# Tuning a minibinder against a tautomerase family protein

The starting design is a helical, 79-residue minibinder that sits against a tautomerase family protein from Alphaproteobacteria. Structures and outcomes here are computed rather than measured, with each effect judged by comparing the scores of predicted interfaces.

Target: MVYRTFHGRDTGVLSGFTGIYRIEVLSHSQDRRMPFNKLHVPQDLPASMCHAINDLLHECLVETCGVNPDDFFCIVSRYPADDMIFHPTFLGDRDPAATIVIEIALLAGRSDEQKEALFVDMRNRLAGIGFEPANSIMFLIENNPIDWSFSPAGSVKSVLGRSNG

Starting design: MAIKLTQEEISEVAKELQEILDSMSREDFIKAFAEYAAKKAKELGGFKYSPEELAKMSDRTLITVAAIVIVAVEKKEQQ

Folding the sequences together gives this model.
């Protein structure tokens, strides 16, 4: 199928992909944003769609909000349509049964312009994979390094040795 | 989303796209997909990625996005 619809010409140029992971260590994370995302989706949404949405969201956060490309955390939660109870016309028109909700927890310090760009850019990316832009709800939960703990080593504030908004 | 996509459909196309990406340069893959998507985007309600936007994606994202778009277009054309 793909050969008939996608591949109209054979180009045999081999590209070098370097899979070498580069560790940019030693910089204390003044630029870290600690995003933790939750995707709330209809139960029948394919896993590849959820992964694409997560990947697109992460890239969007990197570009608009300065998130470190190596810092990713996401949980996908799936719901029957009857458990997704959304106002169909509040500040837009949406199909409640097909609406996804994107929660983004990250460190405070983003400007209003960065947040507006995040929402606009993410909706454009969703449209790019055929997702109706009106069928998404996004919101941010901002907090501080003291509010995060990833291990017994302590809060992010303690581990990194300073507050970084 | 008016067209229902299944995980099996997306996975099948993603596997084929990975093989194609393994056999050509990333730049050539992006050019071919961008041309395909531009030609077909009206069927998805206006989807359009520029080559620059595609180039910024990781390989995993690029393959998955391309697979979703191709499956969605093929199902639309069958209606």

The binder's fourth helix lies across target Ser48, Met49, Ala52, Asp55, Leu56 and Ile129. Its first helix meets target Pro46 through Ser48, a loop reaches target Gly128, and several hydrophobic side chains gather around target Phe6. Each mutant is built on the best design so far, called the template.

## 1. Thr6 to Leu, Val69 to Glu

Problem: Binder Thr6, in the opening loop, grazes target Pro46, while Val69 on helix 4 brushes target Gly128. What do Leu and Glu do here?

Solution: Predicted affinity decreases sharply, and no reliable pose emerges. A charge beside the target's uncharged Gly128 and Ile129 may be costly, though Leu6 could contribute. The starting design remains the template.

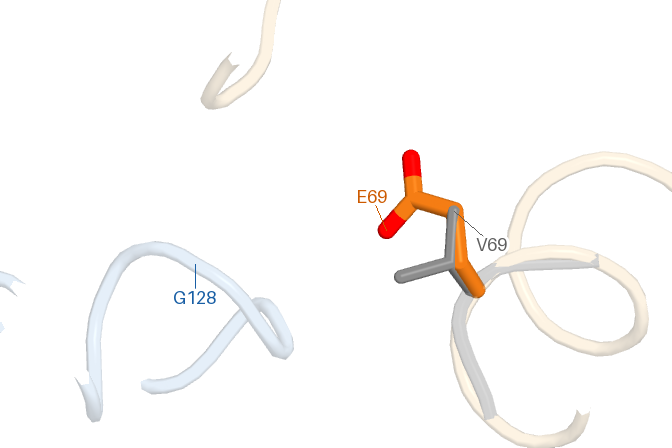
Val69 to Glu overlaid on the template's pose, with the old side chain gray, the new one orange and target Gly128 blue. Throughout, dashed lines are the polar contacts of just the one model drawn; the description keeps to bonds found in a majority of the models.

## 2. Val71 to Ala, Ala72 to Phe

Problem: Neither of these binder residues on helix 4 touches the target consistently. What if one shrinks and the other grows?

Solution: The result is a large predicted gain, and this mutant becomes the template. Ala71 makes no lasting contact, but Phe72 rests on target Gly130, where the lack of a side chain plausibly lets a ring lie against the backbone. The pose also shifts, costing binder Lys4 its salt bridge to target Asp44, binder Gln7 its packing on target Ser48, and binder Ile20 its contact with target Phe6. Neither mutation can take sole credit.

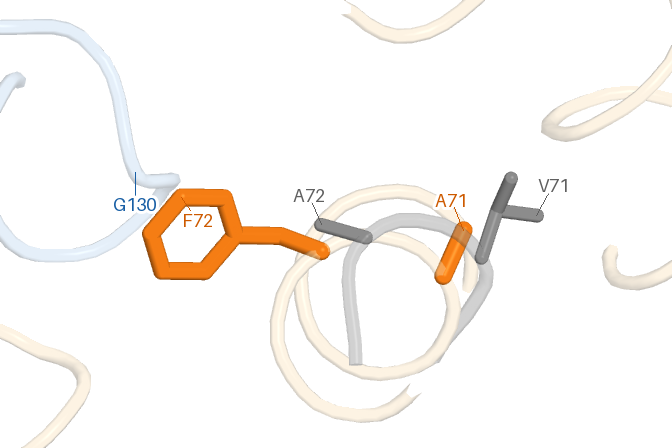
Ala72 to Phe and Val71 to Ala, with target Gly130.

## 3. Lys4 to Arg, Thr61 to Phe

Problem: Binder loop residue Lys4 now only skims target Asp44, while Thr61 on helix 4 packs against and hydrogen bonds to target Asp55. How do Arg and Phe compare?

Solution: They are far inferior by the score, so the template stays. The binder cannot be placed with confidence. Phe lacks the hydroxyl that suits a carboxylate, and its bulk may crowd the target helix.

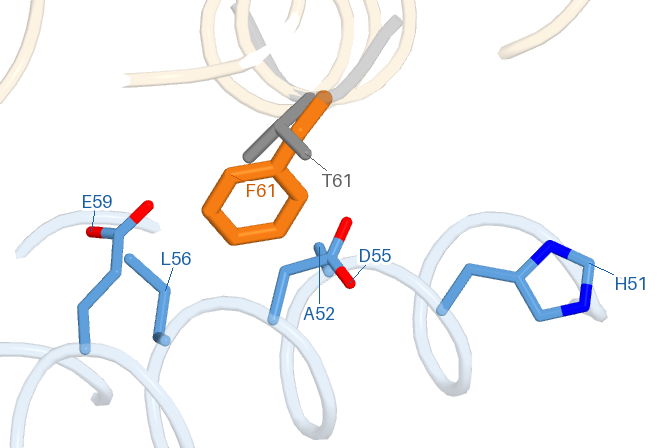
Thr61 to Phe overlaid on the template's pose, with target His51, Asp55 and Leu56.

## 4. Met1 to Glu, Leu5 to Lys

Problem: In the binder's opening loop, Met1 lightly touches target Glu132, and Leu5 grazes target Pro46. What happens when both become charged?

Solution: The pair is expected to reduce affinity greatly and is dropped. The pose is uncertain. Repulsion between binder Glu1 and target Glu132 is possible, but such faint contacts explain little.

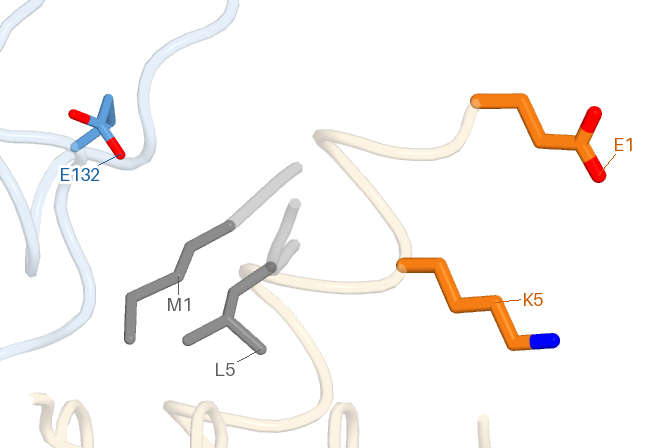
Met1 to Glu and Leu5 to Lys overlaid on the template's pose, with target Glu132.

## 5. Met1 to Asn, Val69 to Tyr

Problem: Binder Met1 skims target Glu132, and in this template Val69 nestles against target Ile129. How do an amide and a large ring fare?

Solution: A large predicted loss leaves the template unchanged. No dependable pose is found, perhaps because Tyr is too big for the space Val fills.

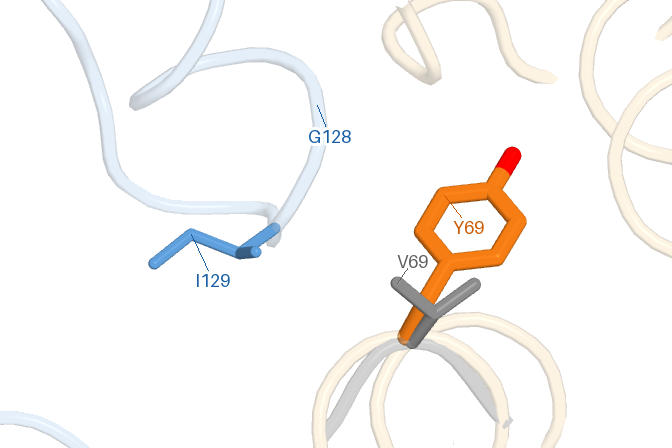
Val69 to Tyr overlaid on the template's pose, with target Gly128 and Ile129.

## 6. Thr64 to Glu, Ile68 to Ala

Problem: On binder helix 4, Thr64 touches target Ser48, and Ile68 lies against target Met49 and Ile129. What comes of an acid at one position and a methyl group at the other?

Solution: The combination is predicted to be strongly deleterious and is set aside. The pose is unresolved, but Ala probably leaves a hydrophobic gap, while Glu may bury a charge.

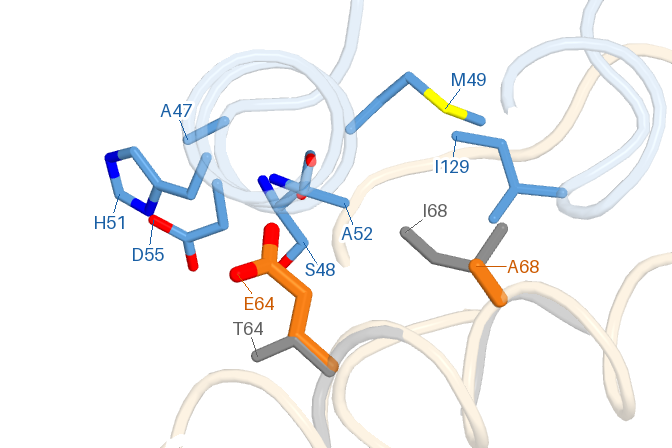
Ile68 to Ala and Thr64 to Glu overlaid on the template's pose, with target Ser48, Met49, Asp55 and Ile129.

## 7. Thr64 to Pro, Ile68 to Asp

Problem: The same binder pair covers target Ser48, Met49 and Ile129. How does that surface receive Pro and Asp?

Solution: Predicted affinity decreases steeply, no clear pose forms, and the template stands. Proline tends to disrupt helices, and Asp is costly to strip of water beside hydrophobic residues. Either could be responsible.

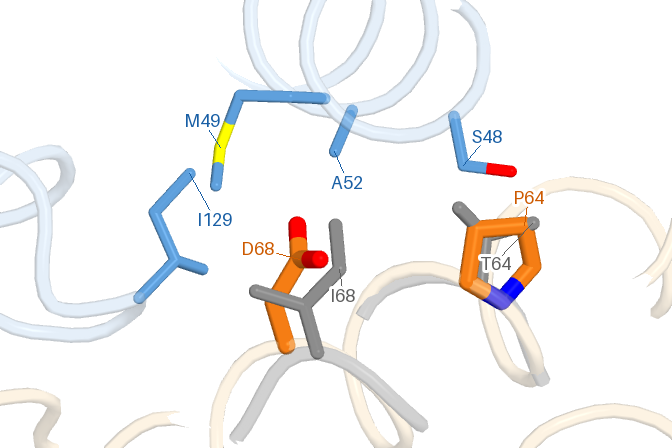
Ile68 to Asp and Thr64 to Pro overlaid on the template's pose, with target Ser48, Met49, Ala52 and Ile129.

## 8. Gln7 to Val, Ile10 to Leu

Problem: On binder helix 1, Gln7 touches target Pro46 and hydrogen bonds to the target's Ala47 and Ser48 backbone and Ser48 side chain. Binder Ile10 leans on target Pro46 and Ser48. What do Val and Leu offer?

Solution: This mutant is far inferior by the score and is discarded. Its placement is unreliable, plausibly because the Val side chain cannot form hydrogen bonds.

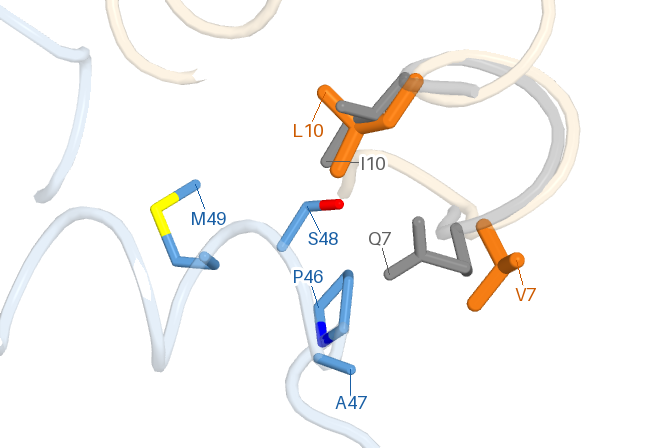
Gln7 to Val and Ile10 to Leu overlaid on the template's pose, with target Pro46 through Met49.

## 9. Gln7 to Asp, Ile10 to Leu

Problem: Binder Gln7 and Ile10 hold the target's Pro46 to Ser48 stretch. What if Leu10 is paired with a polar Asp7?

Solution: Another large predicted loss follows, with no trustworthy pose and no change of template. Asp is shorter than Gln and lacks its hydrogen bond donor, but the shared Leu10 is also a suspect.

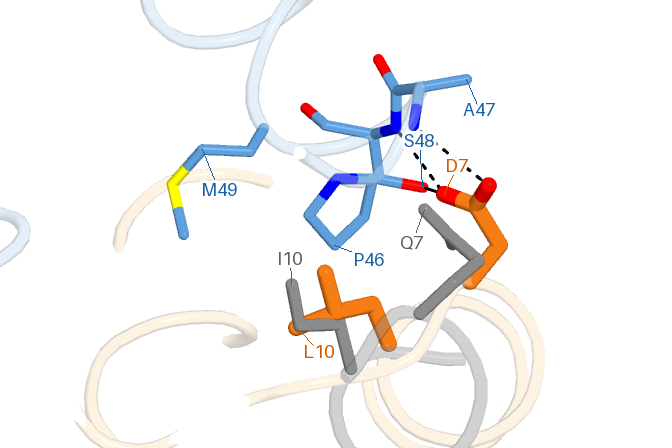
Gln7 to Asp and Ile10 to Leu, with target Pro46 through Met49.

## 10. Ser50 to Thr, Glu53 to Phe

Problem: Binder loop residue Ser50 has no regular target partner, and Glu53 on helix 3 sits near the like-charged target Glu63. What do Thr and Phe change?

Solution: They are expected to enhance affinity, and both enter the template. Phe53 packs against target Leu56 and Arg125, and binder Lys56 gains a salt bridge to target Glu59. Trading repulsion for packing is the likely reason, although binder Thr50, still without a steady contact, is not tested separately.

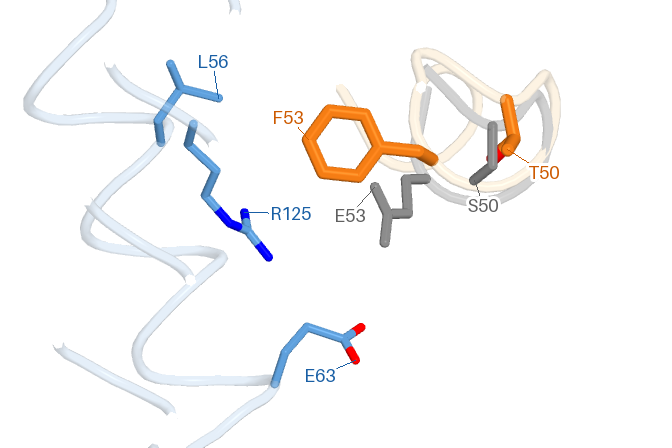
Glu53 to Phe and Ser50 to Thr, with target Leu56, Glu63 and Arg125.

## 11. Ile10 to Leu, Val65 to Met

Problem: Binder Ile10 rests on target Pro46 and Ser48, while Val65 on helix 4 just reaches target Ala52 and Ile129. How do two hydrophobic swaps fare?

Solution: Predicted affinity decreases greatly, so neither is kept. Leu10 retains both partners and Met65 packs against target Leu56 and Ile129, but the pose shifts and binder Phe53 loses target Arg125. The new packing may come at the expense of overall fit.

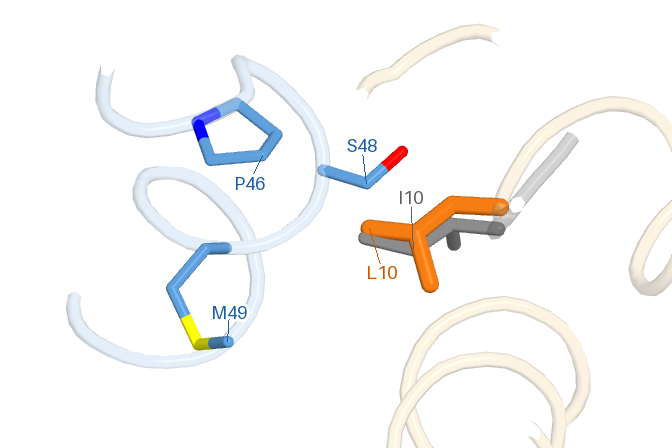
Ile10 to Leu, with target Pro46, Ser48 and Met49.

## 12. Tyr49 to Thr, Ile68 to Tyr

Problem: Binder loop residue Tyr49 lies on target Gly128 and hydrogen bonds to its backbone. Binder Ile68 contacts target Met49 and Ile129. What if the first shrinks and the second grows?

Solution: The pair is predicted to be highly deleterious, and the template is retained. No convincing pose appears. Thr is probably too short to reach the target backbone, and Tyr68 may overfill its site.

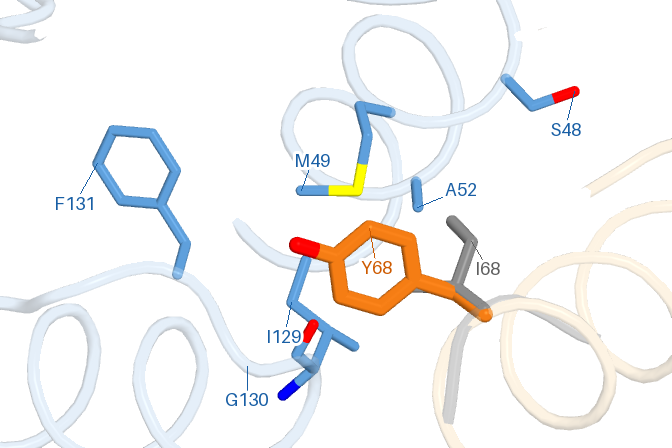
Ile68 to Tyr overlaid on the template's pose, with target Met49, Ile129, Gly130 and Phe131.

## 13. Gln7 to Asn, Phe47 to Met

Problem: Binder Gln7 hydrogen bonds to target Ala47 and Ser48, and binder loop residue Phe47 covers target Asn124, Arg125 and Gly128. How do a shorter amide and a flexible hydrophobic chain compare?

Solution: They are far inferior by the score and are not adopted. Both keep their predecessors' contacts. Binder Arg60 gains a salt bridge to target Asp55, while binder Lys56 loses one to target Glu59. These contacts do not explain so large a drop.

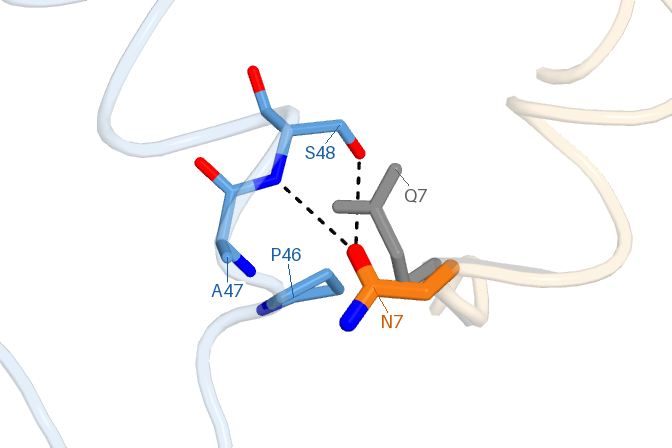
Gln7 to Asn with the template overlaid on the mutant's pose, beside target Pro46, Ala47 and Ser48.

## 14. Lys4 to His, Lys56 to Gln

Problem: Binder Lys4 grazes target Asp44, while Lys56 on helix 3 forms salt bridges with target Glu59 and Glu63. What follows from replacing both lysines?

Solution: The predicted loss is large, and the template holds. His4 has no stable contact, and Gln56 only brushes the two glutamates. The lost salt bridges probably outweigh a new contact between binder Val65 and target Leu56.

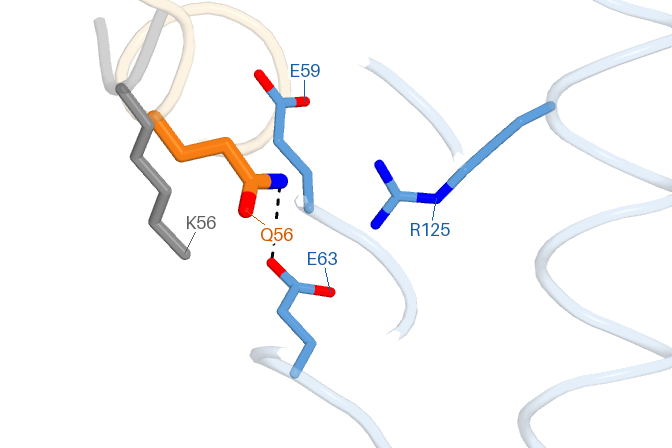
Lys56 to Gln, with target Glu59, Glu63 and Arg125.

## 15. Ile10 to Lys, Phe72 to Glu

Problem: Binder Ile10 sits on target Pro46 and Ser48, and binder Phe72 on target Gly130. How do charges behave at these sites?

Solution: They are expected to reduce affinity severely and are left out. The pose becomes uncertain, likely because two hydrophobic contacts give way to side chains that prefer water.

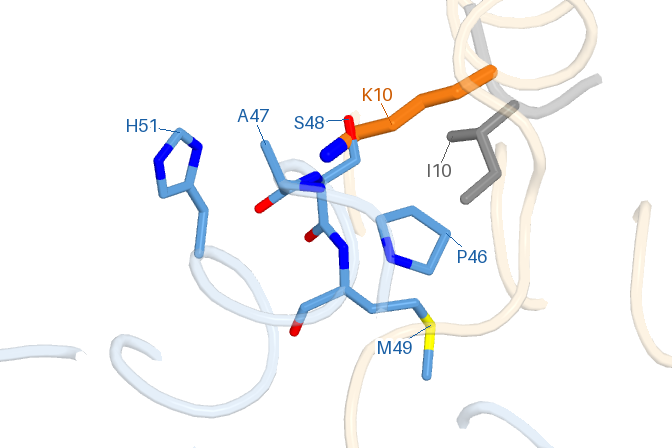
Ile10 to Lys overlaid on the template's pose, with target Pro46 through Met49 and His51.

## What this target wants

The best design combines mutants 2 and 10, carrying Ser50 to Thr, Glu53 to Phe, Val71 to Ala and Ala72 to Phe. It is far superior to the start by the score, and its interface is predicted with confidence.

Final design: MAIKLTQEEISEVAKELQEILDSMSREDFIKAFAEYAAKKAKELGGFKYTPEFLAKMSDRTLITVAAIVIAFVEKKEQQ

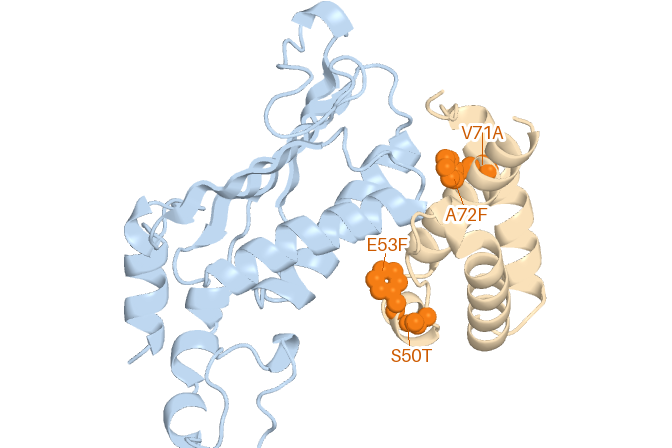
The final complex, with the target pale blue, the binder pale orange and the side chains that differ from the start as orange spheres.

Because mutations come in pairs, preferences at single positions are inferences. The predictions favor medium-sized aliphatic residues at the center, with binder Ile68 and Val69 covering the patch formed by target Met49 and Ile129. Around them, they favor rings: binder Phe47 and Tyr49 over target Gly128, binder Phe72 on target Gly130, and binder Phe53 against target Leu56 and Arg125.

The favored polar contacts are binder Gln7 to target Ala47 and Ser48, binder Thr61 to target Asp55, and a positive binder Lys56 between target Glu59 and Glu63. Binder Ile10 and Thr64 add compact, branched packing at target Ser48.

The predictions argue against charges on the hydrophobic contacts, an acid near target Glu63, and large rings at binder positions 61, 68 and 69. Even conservative swaps deserve caution, since every mutant that alters binder Gln7 or Ile10 brings a large predicted loss.